Researcher: A phenylalanine on a short strand marks this site on the target, a RES domain-containing protein from Enterobacterales.

The target's sequence is: MEKKENYSSKLEIQNLEDKIATIFKNSSLPIYPPSTESLRRWQKKEYPSGINFSFGDGRYNALNDAFRVCYMADNAVSALAESFGRQMHISKNVFIDASVIENSRMCLIRSLRPLYFVDIGLLLGMLHITLDISVGDDYTVTQRVMTCLYHLAKDNADGVRYVSRHFPYGYCYAVWELSGEKRFEDAGMMNLAEYADSEYMPANWEYPDITGEELLESVLQFKIVQL

The starting design, a 90-residue minibinder, is: MSEFRRNLSPEEHRALLRASIEQARKFPKRQRQLVLQAIEEQGGPEEFDGYTVVFPDGSDFDLVNQKNPDDEAIALYNDLVAVLESDDDD

Computed backbone of the complex, before any changes:
Amino acid sequence: MEKKENYSSKLEIQNLEDKIATIFKNSSLPIYPPSTESLRRWQKKEYPSGINFSFGDGRYNALNDAFRVCYMADNAVSALAESFGRQMHISKNVFIDASVIENSRMCLIRSLRPLYFVDIGLLLGMLHITLDISVGDDYTVTQRVMTCLYHLAKDNADGVRYVSRHFPYGYCYAVWELSGEKRFEDAGMMNLAEYADSEYMPANWEYPDITGEELLESVLQFKIVQL
Amino acid sequence: MSEFRRNLSPEEHRALLRASIEQARKFPKRQRQLVLQAIEEQGGPEEFDGYTVVFPDGSDFDLVNQKNPDDEAIALYNDLVAVLESDDDD
């Protein structure tokens, strides 16, 4: 019983790279610039900047550590939602020790040249691959797509863009590292209580901006606990 | 959006509570106090669907609860609270 489904899925996946290559050769990859040149990333204060390309097991990391990735977002609330996505997925009620705010930074990342990203949702649609692959716990297909795109299109794109399954407001980016090129500049790391944002606010927000701490509490509905 | 909607069997719920008790035995005092405050703000075992607590180092602790817990699950929840209230490091 399970063999027939595994065989069919395996066969479809075996042609994945060839299908992507055909789309690339036809100049049909769905490539878009980011909505902003000012990208955001949440990071622990112990890191020297938000520009940290690393290996990992994330959904859009490379197979076999072929290249490093840095995850970014075009807005602050998406950056936070991705960083706390596991907690949001698992629990209705998320409590955060107030020291987490002190230990957190909103990293501002400025692009030094025009950037381009493959839209993973549109590409999966062109490949007739269902959304289940992009939101499930098995990252094999997305990691294969990411790795294939890197080898085919790294001269034409800087990574992929995707919508956060946890807070689908804007785009998130999985940026692949490119040897010998500086594409990004650290534009600051701000304590979450001091970072102020004006791009996303609750509908009845009374102030012209919202802090990173207020985004966690008032938008993402986390409870901040002071002992 | 992150609502816990899984229906756990009573056995799965109790197994998760037992695992939570074993994790909690390992918590330093600050982490135990943080979890106790989350418990106080959420009420008893019959009043919430579960929670996650994020600790200062970024690690977390999950308590998964089901609506209408059985008597054994309530007893395990109370055991968890007793472990968290303990001043011992055991």

How do they meet?

Modeller: The binder's first strand pairs with the target strand carrying that residue, Phe95, while its second helix covers target Phe95, Val225 and Leu227. All structures and outcomes here are computed predictions, and none is confirmed by experiment.

Researcher: Does the binder replacement P56D strengthen or weaken the complex?

Modeller: It strengthens the predicted complex greatly, and this candidate becomes the running best. In the binder loop, Pro56 rests against target Asp97, its backbone hydrogen-bonded to target Asn103. Asp56 instead hydrogen-bonds to target Ser99 and lies against Ser99 and Val100. That fit may outweigh the repulsion from nearby Asp97.

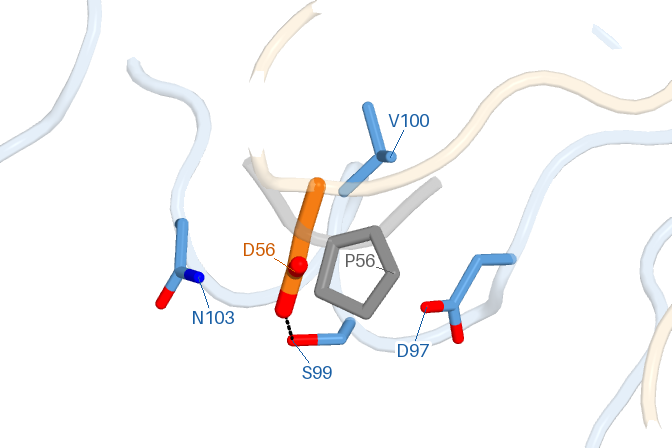
P56D beside target Asp97, Ser99, Val100 and Asn103, with the old side chain gray, the new one orange and target residues blue. Each close-up shows one of several predicted models, with close polar atoms joined by dashes; the discussion ignores those that don't recur across predictions.

Researcher: Characterise the effect of E41R, Y51F and V53R together.

Modeller: Very unfavourable: predicted binding suffers badly. Binder Glu41 in the helix and Tyr51 and Val53 in the strand all touch target Phe95 beforehand. Two arginines may suit that ring's surroundings poorly, but the candidate has no reliable placement, and no single replacement can be blamed.

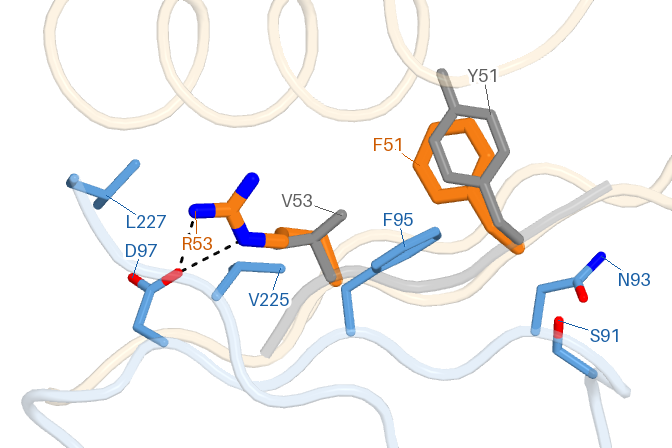
Y51F and V53R, with target residues including Asn93, Phe95 and Asp97.

Researcher: Which binds more tightly, the Y51K candidate or the running best?

Modeller: The running best, by prediction. Binder Tyr51 lies against target Asn93 and Phe95, whereas Lys51 keeps only Phe95. A flexible, charged side chain probably covers this patch less well.

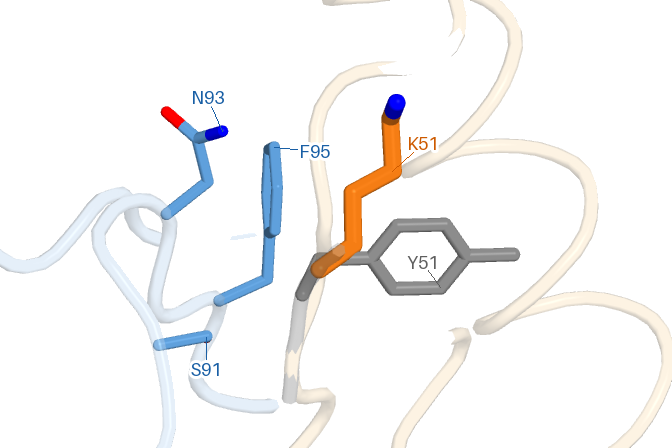
Y51K beside target Ser91, Asn93 and Phe95.

Researcher: True or false: T52E with D56L strengthens binding.

Modeller: False; modelled binding gets far weaker, and the new contacts are uncertain. Binder Thr52 sits in the paired strand against target Gln87, where glutamate may fit badly. Leucine also cannot make binder Asp56's side-chain hydrogen bond to target Ser99. Either could matter.

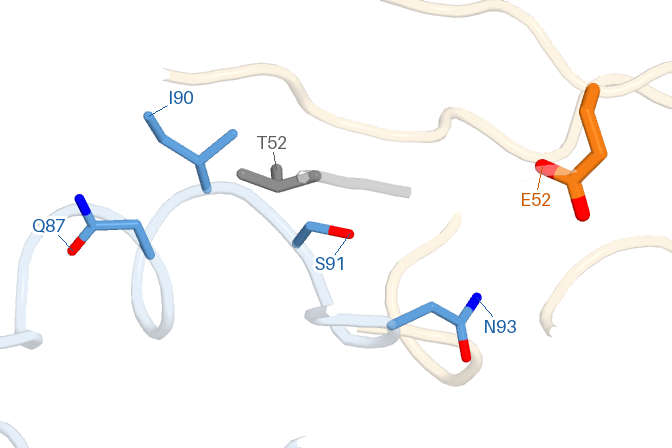
T52E laid onto the earlier design's pose, near target Gln87, Ile90, Ser91 and Asn93.

Researcher: Is binding gained or reduced with Q37N, Q42N and D56H?

Modeller: Sharply reduced, in the prediction. In the binder helix, Gln37 touches target Val225 and Gln42 touches target Phe95. Shorter asparagines might not reach, and histidine might disturb the loop's fit at target Ser99, but no dependable arrangement emerges to check either idea.

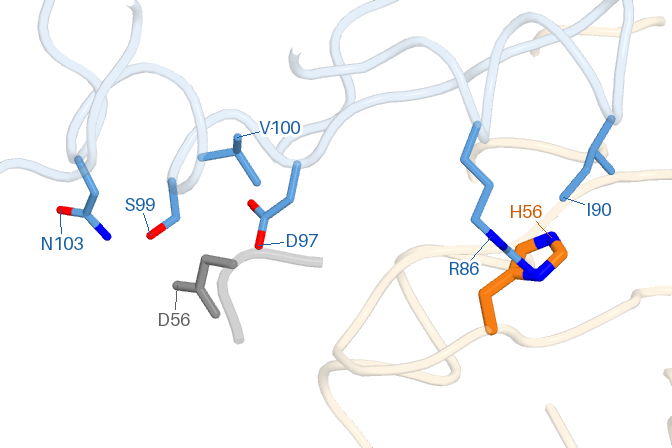
D56H overlaid on the earlier design's pose, with target residues including Asp97, Ser99, Val100 and Asn103.

Researcher: After E3S, F4Q and R30K, does the binder hold the target more or less avidly?

Modeller: Less avidly, the prediction suggests. Binder Ser3 loses the hydrogen bond Glu3 makes to target His89, and position 4 has no lasting contact either way. In the binder helix, Lys30 keeps arginine's salt bridge to target Asp97 and adds a hydrogen bond to target Ser99. Losing the histidine contact may contribute, though nothing isolates it.

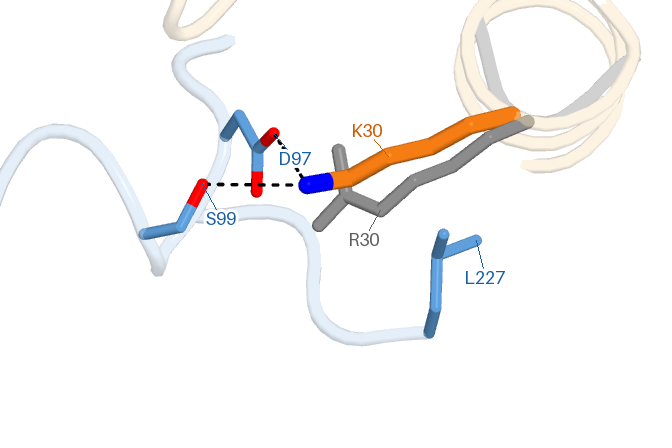
R30K beside target Asp97, Ser99 and Leu227.

Researcher: Do Q37I and Q42M strengthen or weaken the complex?

Modeller: They are predicted to strengthen it, and both join Asp56 in the running best. Binder Ile37 keeps the contact with target Val225, while Met42 touches target Asn93 as well as Phe95. Nonpolar side chains plausibly suit the valine and the ring better than glutamines do, though the credit belongs to the pair. Binder Asp49 also gains a salt bridge to target Lys92.

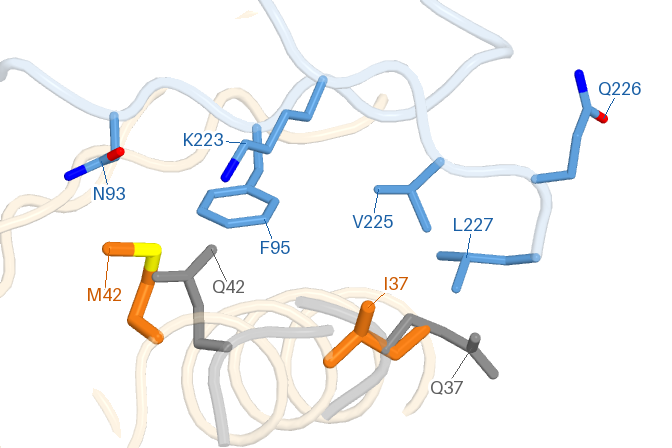
Q42M and Q37I, with target residues including Asn93, Phe95 and Val225.

Researcher: How would you characterise T52Y?

Modeller: Unfavourable: computed binding suffers. Binder Tyr52 preserves the strand pairing and reaches target Ile90 and Val94, but gives up threonine's hydrogen bonds to target Ser91. On the binder's second strand, Asp60 loses its hydrogen bond to target Gln87, and Asp62 its salt bridge to target Arg86. The extra packing apparently fails to repay those polar losses.

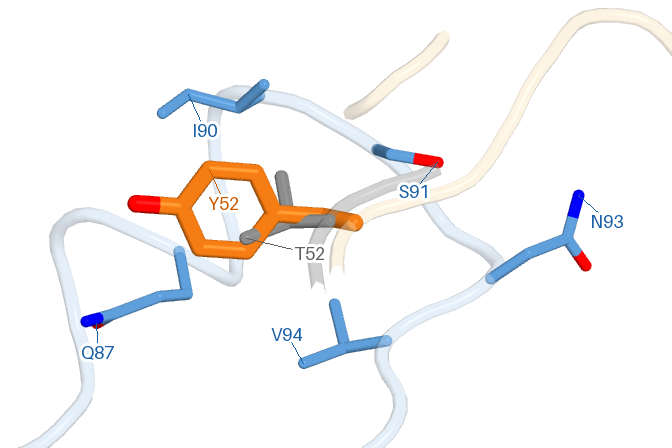
T52Y among target Gln87, Ile90, Ser91, Asn93 and Val94.

Researcher: Compare the candidate carrying Q33E and Y51L with the running best: which binds more tightly?

Modeller: Neither; they are predicted to be about equivalent, so the running best stays. Binder position 33, in the helix, only grazes target Leu227 with either side chain. Leu51 covers target Asn93 and Phe95 as tyrosine does, suggesting that the binder needs no ring there.

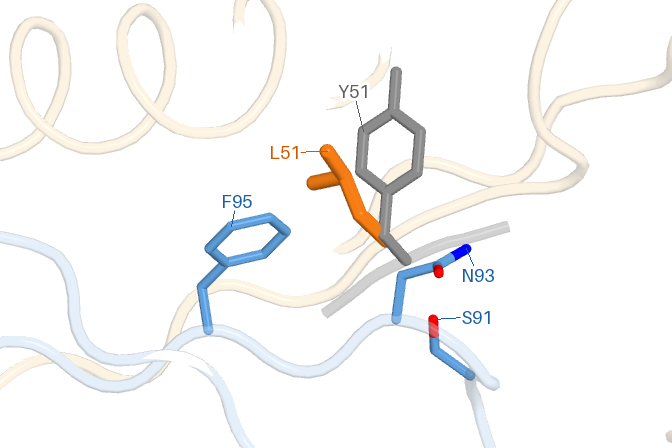
Y51L beside target Ser91, Asn93 and Phe95.

Researcher: True or false: V54T strengthens binding.

Modeller: False; binding is expected to weaken. In the binder strand, Val54 nestles against target Gln87 and Ile96. Thr54 keeps the backbone pairing and the Ile96 contact, and hydrogen-bonds to Gln87. Since the two side chains are similar in size, the likely cost is a hydroxyl in a largely nonpolar spot.

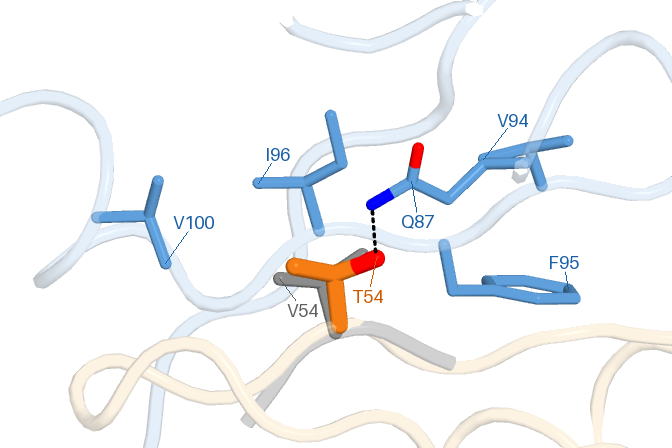
V54T with target Gln87, Val94, Phe95, Ile96 and Val100.

Researcher: With L34W, T52S and V53W, is binding gained or reduced?

Modeller: Predicted binding is greatly reduced. Beforehand, binder Leu34 sits against target Asp97 and Val225, Thr52 hydrogen-bonds to target Ser91, and Val53 brushes target Phe95. Two tryptophans could crowd the interface, but without a trustworthy structure that remains a guess.

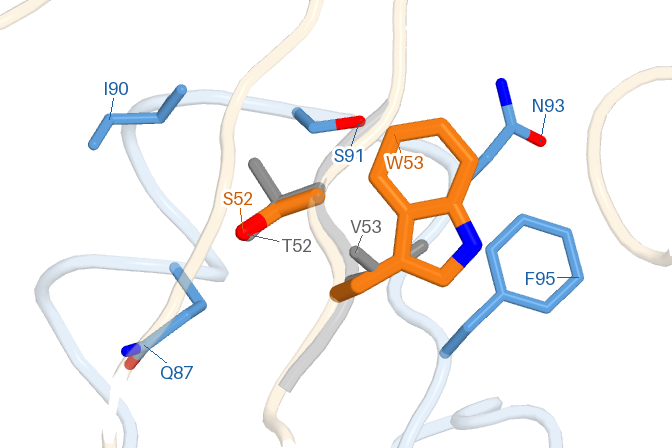
T52S and V53W near target Gln87, Ile90, Ser91, Asn93 and Phe95.

Researcher: After M1F, G50E and F55Y, is binding more or less avid?

Modeller: Less avid, as modelled. Binder position 1 makes no lasting contact, and position 55 only skims target Asp97 and Val100 with either ring. Glu50 keeps the binder loop's backbone hydrogen bond to target Asn93 and adds contact with target Ser91 and Lys92. Binder Asp62 loses its bridge to target Arg86, but the contacts do not clearly explain the decline.

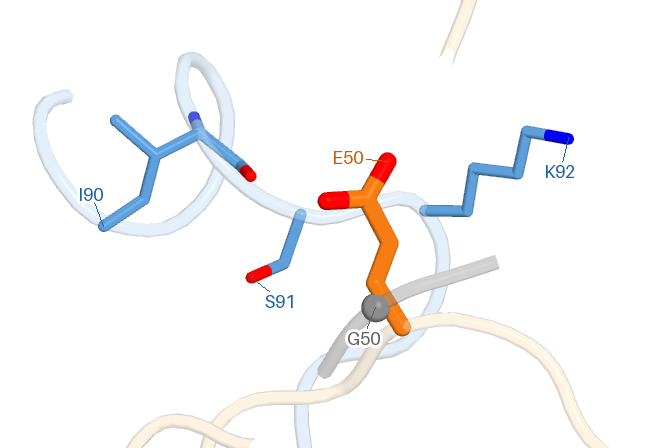
G50E beside target Ile90, Ser91 and Lys92.

Researcher: Do D49Q and F55I strengthen or weaken the complex?

Modeller: They weaken the predicted complex severely, leaving its geometry unresolved. Glutamine lacks the charge for binder Asp49's salt bridge to target Lys92. Binder Phe55 hardly meets the target, so its ring might instead support the binder's own fold. The two effects cannot be separated.

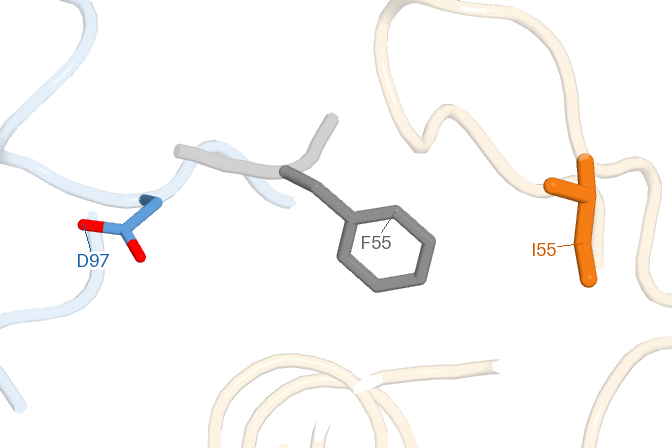
F55I superimposed on the earlier design's pose, near target Asp97.

Researcher: Characterise the effect of Y51L alone.

Modeller: Neutral: computed binding is essentially unaltered, and the running best keeps Tyr51. Leucine again preserves the contacts with target Asn93 and Phe95. The bridge from binder Asp49 to target Lys92 disappears without evident cost, so it is probably dispensable.

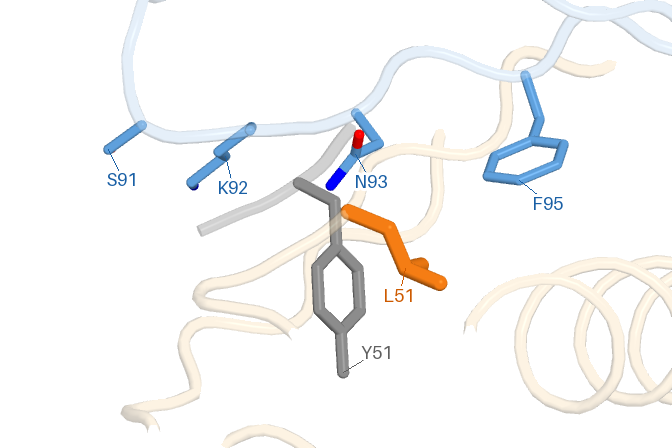
Y51L with target Ser91, Lys92, Asn93 and Phe95.

Researcher: Which binds more tightly, the running best or a candidate with E3N, A38G and E41Y?

Modeller: The running best, by a wide predicted margin. Its Ala38 and Glu41 both lie against target Phe95, Glu41 also forms a salt bridge with target Lys223, and Glu3 scarcely reaches target His89. Glycine may loosen the helix, and tyrosine removes a charge, but the candidate cannot be placed reliably enough to tell what matters.

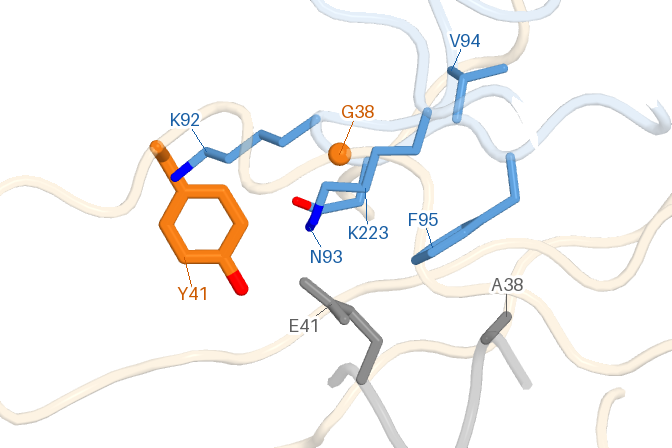
E41Y and A38G laid onto the earlier design's pose, with target residues including Phe95 and Lys223.

Researcher: True or false: Y51L, V54I and D71E together strengthen binding.

Modeller: True, predicted binding improves, and all three enter the running best. Binder Ile54 keeps valine's strand pairing and contacts with target Gln87 and Ile96, and also reaches target Phe84 and Val94. Binder Leu51, neutral alone, still covers target Asn93 and Phe95, while position 71 in the third helix has no lasting target contact. Fuller packing by Ile54 is the likeliest explanation, although no candidate isolates it.

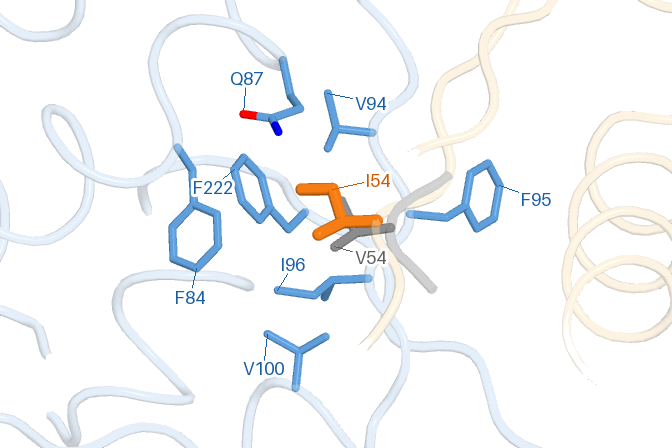
V54I among target residues including Phe84, Gln87, Val94 and Ile96.

Researcher: Which design is best overall?

Modeller: The one carrying Q37I, Q42M, Y51L, V54I, P56D and D71E. It is predicted to bind far better than the start, with a confidently modelled interface.

Its sequence is: MSEFRRNLSPEEHRALLRASIEQARKFPKRQRQLVLIAIEEMGGPEEFDGLTVIFDDGSDFDLVNQKNPDEEAIALYNDLVAVLESDDDD

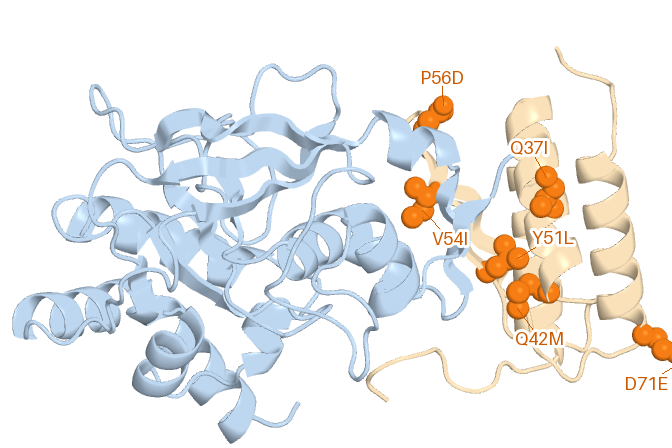
The whole final complex, with the target pale blue, the binder pale orange and side chains that differ from the start as orange spheres.

Researcher: What does this target want from a binder?

Modeller: The predictions favour a strand whose positions 52 and 54 pair with the backbone of target Asn93, Phe95 and Asp97. They prefer threonine at binder position 52 and a branched nonpolar side chain at 54, probably isoleucine. Around target Phe95, they favour a mostly nonpolar cover from binder Ala38, Met42, Val53 and either leucine or tyrosine at 51, with Leu34 and Ile37 extending it over target Val225 and Leu227.

At the polar edges, the clearest predicted gain comes from binder Asp56 beside target Ser99. The best design also has salt bridges from binder Arg30 to target Asp97 and from binder Asp60 to target Arg86.

In the binder, the predictions disfavour lysine at 51, tyrosine at 52 and threonine at 54. Candidates that put arginine or tryptophan at 53, put glycine at 38 or replace Asp56 fare much worse too, but each carries other replacements, so those warnings are less certain.